Student: The target is a TonB C-terminal domain-containing protein from a Chitinophagaceae bacterium.

Target sequence: MKRQKLKRPPVQHRTRKVGELVEAVHQWPEFPGGGDVFMKYLDKVGKDVGEFLPKGVTKAYVQVEFIVDKDGVPVNFKILKGVKEGEELEDELIIRMEDMGTWKPALLHGKPVAKKMIQTITVEKP

Starting nanobody: QVQLVESGGGLVQPGRSLRLSCAASGYAVSILSSAWYRQAPGKQRELVASITVLGRTRYADSVKGRFTISRDNGKNTVYLQMNSLKPEDTAVYYCNVRNKKYWGQGTQVTVSS

Folding the sequences together gives this model.
Amino acid sequence: MKRQKLKRPPVQHRTRKVGELVEAVHQWPEFPGGGDVFMKYLDKVGKDVGEFLPKGVTKAYVQVEFIVDKDGVPVNFKILKGVKEGEELEDELIIRMEDMGTWKPALLHGKPVAKKMIQTITVEKP
Amino acid sequence: QVQLVESGGGLVQPGRSLRLSCAASGYAVSILSSAWYRQAPGKQRELVASITVLGRTRYADSVKGRFTISRDNGKNTVYLQMNSLKPEDTAVYYCNVRNKKYWGQGTQVTVSS
């Protein structure tokens, strides 16, 4: 119904599944235990990888992209904004975030779909 | 269905080489970090080598310079090339993707005179 104007929020584009981004979902992916638990998890990861910051850097912000697939598995990690000379840090961060466990996947029309997530991780030396 | 099928293990003499393969199905090996672990009798499972989705590799100190992890996205397979094998490398070798959800069943490597 792309050509009819209804009072519902529009879905602007055809929905893409598995391996493709969808522009809109009815329900976003949910970390096991919810958003508050996710924020605590990210804080812990950021501290755990702090030892891998490059010499002279005590704090950094790393922007990570990943996909929660239709089975809830976090995959396809990419670094959107990293740290100069921070390749080891970036790899250690990805390895730990792949251990997040299984999310509740995004839903579109009641069916699980893959959804891109972008997250900024604060990394600090202990 | 995610499956990992390991192959390439066997009995070899010290100094010889083996190549282990981990054929994946149900996902692309390019989208998750992969690793090889090993477990000798009576010991805990230990990390041998890993390759991240960014392509960076890491190795246990005991195998550096002798083992190489690699990935062939076209064949959807992860490899462990094991050169200059020693009796201490005797173990069951397991393929793993990094979310710890998927393991292979293991392949035995025995290095003995």

All structures and outcomes here are predicted, not measured.

In the first trial, is the binder expected to hold on more firmly with S33F/R58L/R98E?

Tutor: No, far less firmly, and no reliable pose emerges. Binder S33 originally hydrogen-bonds to target E98, which binder R98 also touches, while binder R58 pairs with target E88 and E92. Removing two positive charges and adding a negative one probably suits this acidic surface poorly.

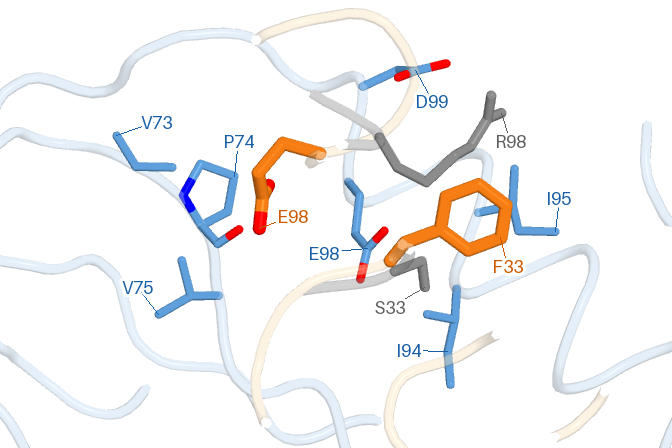
R98E and S33F near target I95 and E98, with old side chains gray, new ones orange and target residues blue. Only one of the repeated predictions is pictured each time, with dashes for its possible hydrogen bonds; the text follows the consensus of the predictions, so the two can differ.

Student: Back on the starting design, does K100R/K101R improve predicted binding, or is it a liability?

Tutor: It improves it, making this the current lead. Neither lysine has a steady contact, nor does the new R100, but R101 hydrogen-bonds to the backbone of target D99. Arginine's reach and extra donors may help, though the replacements aren't tested separately.

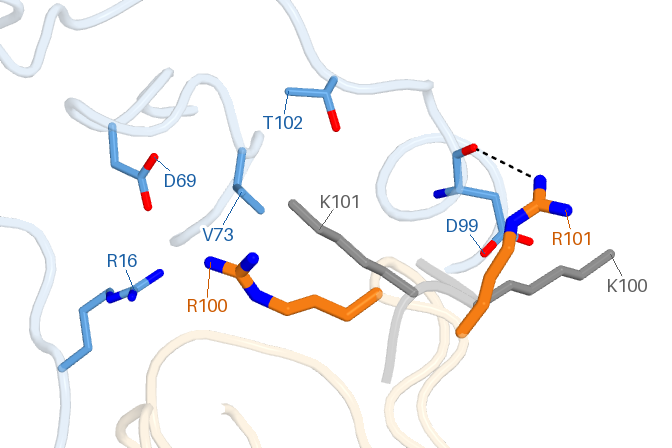
K100R and K101R with target V73, D99 and T102.

Student: Is S33K/S50N/L54E a predicted upgrade or downgrade?

Tutor: A steep downgrade, with no dependable pose. Binder S33 bonds to target E98, binder L54 rests on target I94, and binder S50 has no steady partner. Lysine may crowd serine's site, and glutamate is a poor match for isoleucine.

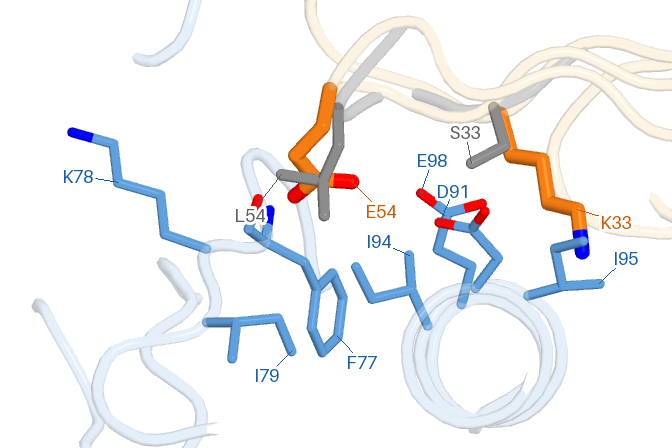
L54E and S33K with target F77, I94 and E98.

Student: Can V53M/R58N/R100Y out-bind the current lead in the model?

Tutor: No, it falls far short, and its placement is uncertain. In the lead, V53 nestles against target F77 and I94, while binder R58 pairs with target E88 and E92. Added bulk and lost charge there are likelier causes than replacing the binder's unengaged R100.

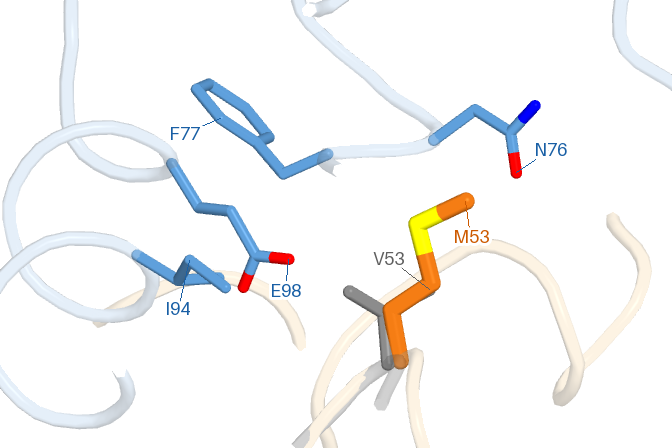
V53M with target F77 and I94.

Student: Does R56K/R100W compromise predicted recognition?

Tutor: Yes, severely, leaving no trustworthy pose. Binder R56 forms salt bridges with target E90 and D91. Lysine keeps the charge but may not span both acids, though the tryptophan could also be responsible.

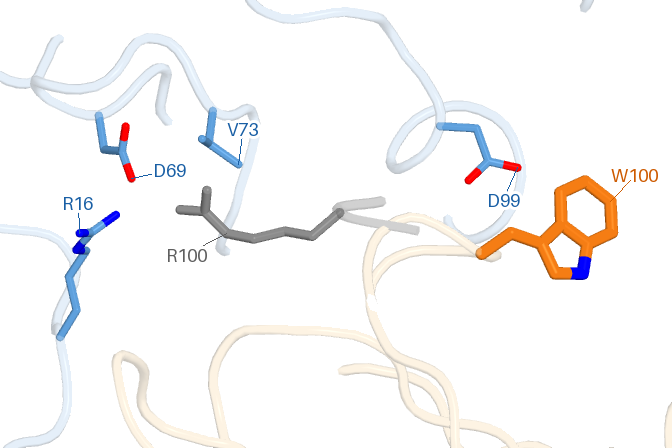
R100W with target R16, V73 and D99.

Student: I only have budget for variants expected to improve binding. Does I31V/L32F qualify?

Tutor: It qualifies: predicted binding rises sharply, and this becomes the current lead. Binder V31 keeps isoleucine's contact with target V75 and backbone bond to target N76. Binder F32 lies against target V73 and V75, where leucine touches V75 and E98.

Binder T52 loses its hydrogen bond to target D91, but binder G26 and Y27 gain bonds to target R16 and D69, respectively. The two replacements may seat the whole CDR1 loop better.

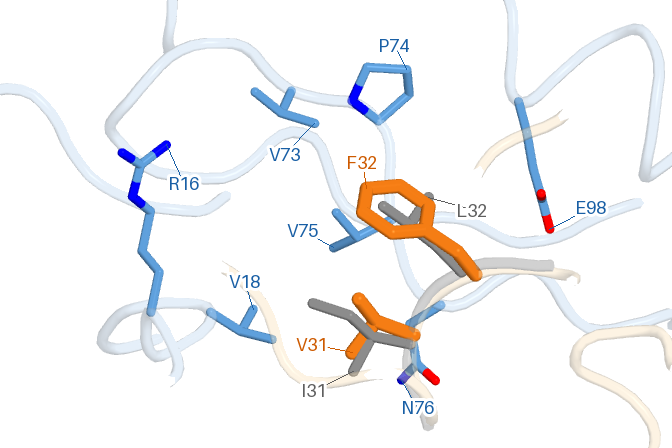
I31V and L32F with target V73, V75 and N76.

Student: Would N99R/R101G give a firmer modelled grip?

Tutor: No, a much looser one, without a settled pose. Binder N99 and R101 bond to the target backbone at I95 and D99, and R101 now also pairs with that aspartate's charge. Glycine cannot supply those side-chain contacts, and arginine at 99 apparently doesn't compensate.

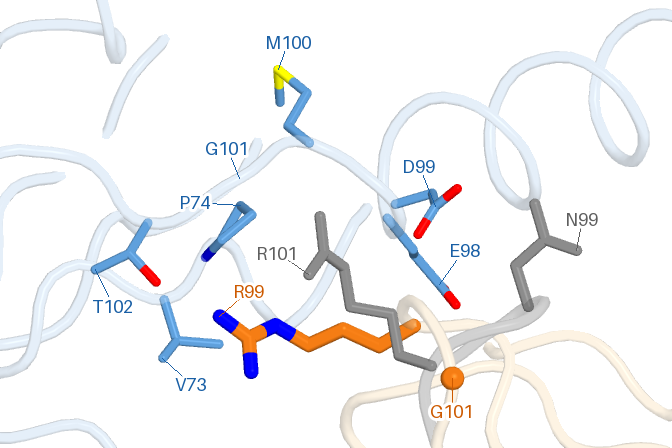
N99R and R101G with target E98, D99 and M100.

Student: Does Y27V/L54T help predicted binding or hurt it?

Tutor: It hurts badly, and no clear pose appears. Binder Y27 touches target R16, V73 and V75 and hydrogen-bonds to D69; valine lacks both its ring and its hydroxyl. Shortening binder L54, which touches target I94, could also matter.

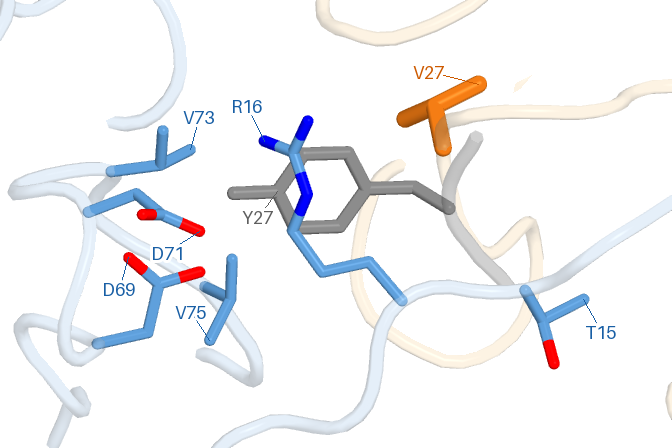
Y27V with target R16, D69 and V73.

Student: And is Y27V/T52L a step up or down in the predictions?

Tutor: A long step down. Binder L52 touches target D91 and I95 as threonine does, but binder V27 has no steady contact. The pose shifts, breaking backbone bonds to target R14, R16 and N76, which suggests that tyrosine anchors CDR1.

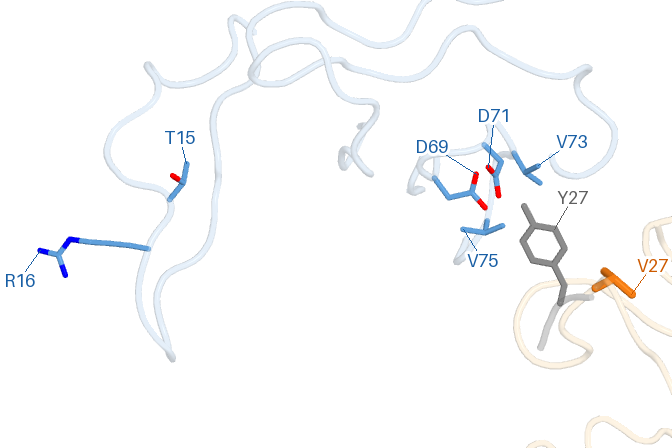
Y27V with target R16, D69 and V75.

Student: Can T52L/T57I/N99G beat the current lead's computed binding?

Tutor: No, it trails far behind, with no convincing pose. Binder T52 touches target D91 and I95, binder T57 has no steady partner, and glycine removes the N99 side chain that meets target I95 and D99. Their effects can't be separated here.

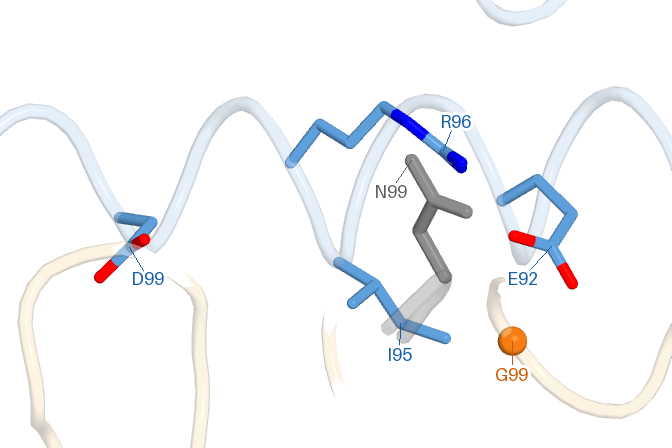
N99G with target I95 and D99.

Student: Is R98N/N99Q/R101E expected to impair recognition?

Tutor: Yes, greatly, and the binder can't be placed reliably. All three original residues hydrogen-bond to the target backbone between I95 and M100. Both arginines go, and glutamate at 101 probably repels target D99.

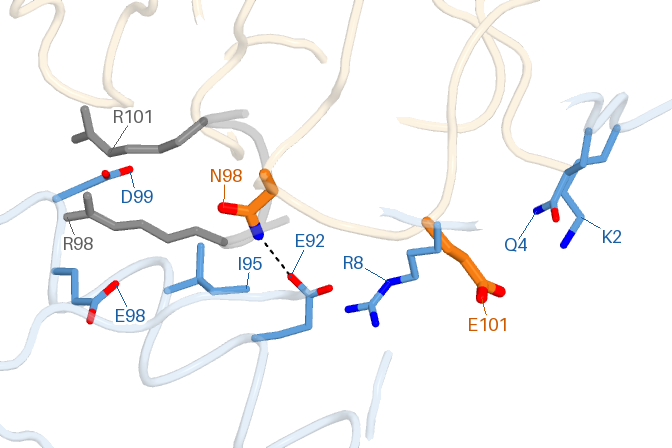
R98N and R101E with target E98 and D99.

Student: Does V31F/S33R/R101D make the cut if I need better predicted binding?

Tutor: It doesn't; that drops steeply, with no credible pose. Bulky residues replace binder V31 and S33, which sit against target V75 and E98, and an acid again replaces the partner of target D99. Crowding and repulsion are both plausible.

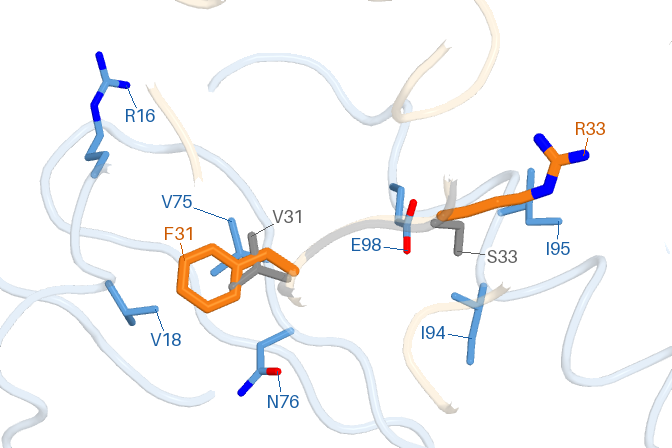
V31F and S33R with target V75, N76 and E98.

Student: Would T52L/L54T/N99G hold the target more firmly in the model?

Tutor: Yes, more firmly, and it becomes the current lead. Binder L52 adds target I94 to threonine's contacts with D91 and I95, while binder T54 only grazes I94, which L54 rests on. Binder G99 trades asparagine's contacts for a backbone bond to target E98, and binder R100 loses a salt bridge to target D99.

The earlier T52L/T57I/N99G shares two of these replacements, so context matters. Perhaps a smaller residue at 54 makes room for L52, or T57I is harmful.

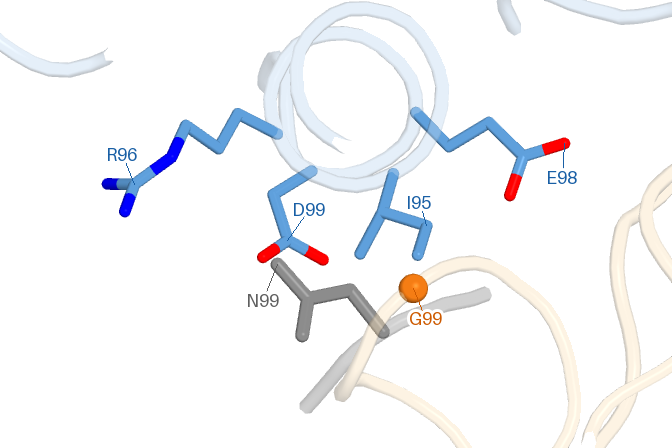
N99G with target I95, E98 and D99.

Student: Is G26N/R58S/R101F a predicted asset or liability?

Tutor: A major liability. The pose shifts and all three positions disengage. Binder G26 no longer supplies backbone bonds to target R14 and R16; binder R58's salt bridge to target D91 and R101's bonds to target D99 and M100 go too. Glycine's flexibility and the positive charges may each matter.

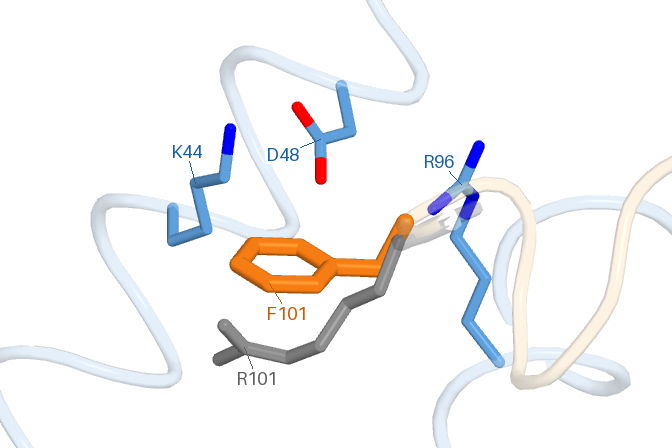
R101F with target K44, D48 and R96.

Student: Does S33R/G99Y upgrade or downgrade modelled binding?

Tutor: It downgrades it heavily. Both new side chains touch target I95, but target E98 loses its bonds to serine's hydroxyl and glycine's backbone, and binder Y27 leaves target R16. Small residues seem to fit better here.

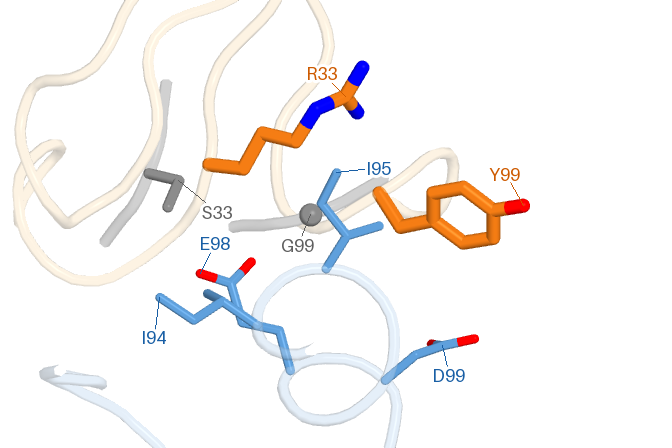
S33R and G99Y with target I95 and E98.

Student: Is Y27W/V31I/R56F expected to out-bind the current lead?

Tutor: No, it falls far short, with its pose unresolved. Tryptophan lacks tyrosine's hydroxyl for target D69, isoleucine adds bulk beside target V75, and phenylalanine cannot replace arginine's salt bridges to target E90 and D91. Any of these could contribute.

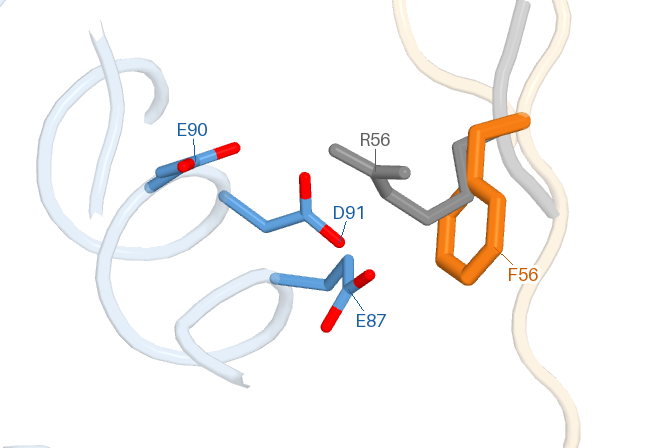
R56F with target E87, E90 and D91.

Student: Does predicted recognition suffer with Y27R/S30D/F32Y?

Tutor: Yes, a great deal. Binder R27 forms a salt bridge with target D69 but loses tyrosine's packing, and binder Y32 touches target E98 instead of V73. Binder position 30 only brushes target N76 either way. Binder G26 loses both backbone bonds, so the new charge pair apparently can't replace a well-seated loop.

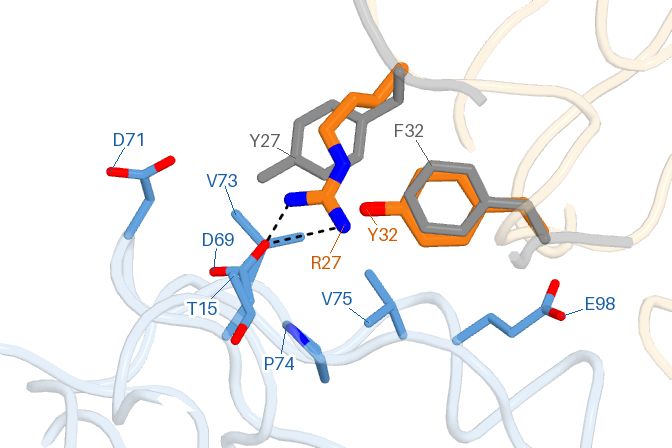
Y27R and F32Y with target D69, V73 and E98.

Student: On expected binding, does S30P/L52D earn a place in my budget?

Tutor: It doesn't; it is far weaker, with no dependable pose. Aspartate replaces binder L52 beside acidic D91 and nonpolar I94 and I95 on the target, a likely mismatch with all three. Binder S30 makes little contact, but proline could distort its loop.

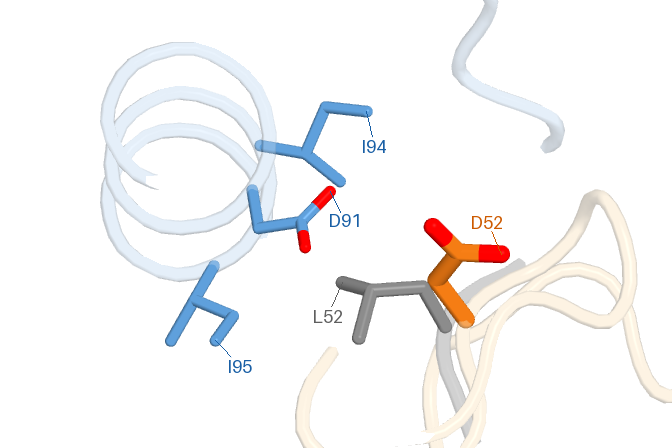
L52D with target D91, I94 and I95.

Student: Would V31I/T54H tighten the predicted hold?

Tutor: No, it loosens it greatly. Binder H54, like threonine, only skims the target. Binder I31 still touches target V75 but loses the backbone bond to target N76, and CDR1 loses bonds to target R16 and D69. Isoleucine makes that N76 bond in the starting design, so its size alone doesn't explain this.

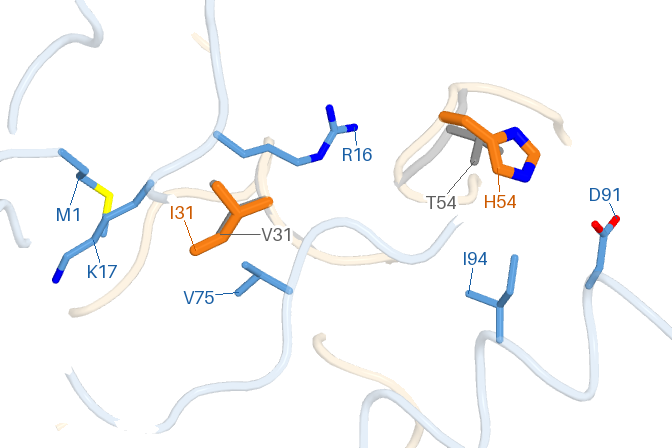
V31I and T54H with target V75, D91 and I94.

Student: Which design is best overall?

Tutor: The one carrying I31V/L32F/T52L/L54T/N99G/K100R/K101R, with a confidently modelled interface and far better predicted binding than the start.

Final sequence: QVQLVESGGGLVQPGRSLRLSCAASGYAVSVFSSAWYRQAPGKQRELVASILVTGRTRYADSVKGRFTISRDNGKNTVYLQMNSLKPEDTAVYYCNVRGRRYWGQGTQVTVSS

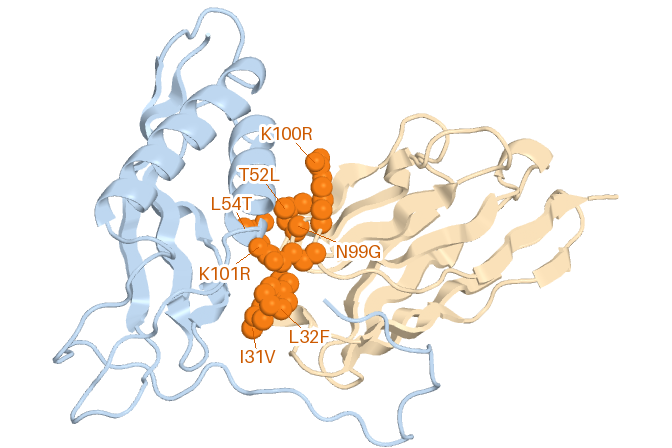
The final complex, with the target pale blue, the binder pale orange and side chains that differ from the start as orange spheres.

Student: What does this target want from a binder?

Tutor: The replacements come in groups, so individual preferences are inferred. In the binder's CDR1, the predictions favor glycine at 26 and compact valine at 31 for backbone bonds to target R14, R16 and N76. They favor tyrosine at 27 for target D69, phenylalanine at 32 over target V73 and V75, and serine's small hydroxyl at 33 for target E98.

In CDR2, they favor nonpolar L52 and V53 against target I94, I95 and F77, with binder L52 succeeding only alongside T54 and G99. Binder arginines at 56 and 58 meet target E90 and D91, and those at 98 and 101 in CDR3 bond to the target backbone from E98 to M100.

They disfavor losing those arginines or Y27, adding bulk at binder positions 31, 33 or 99, and placing acids against this already acidic surface.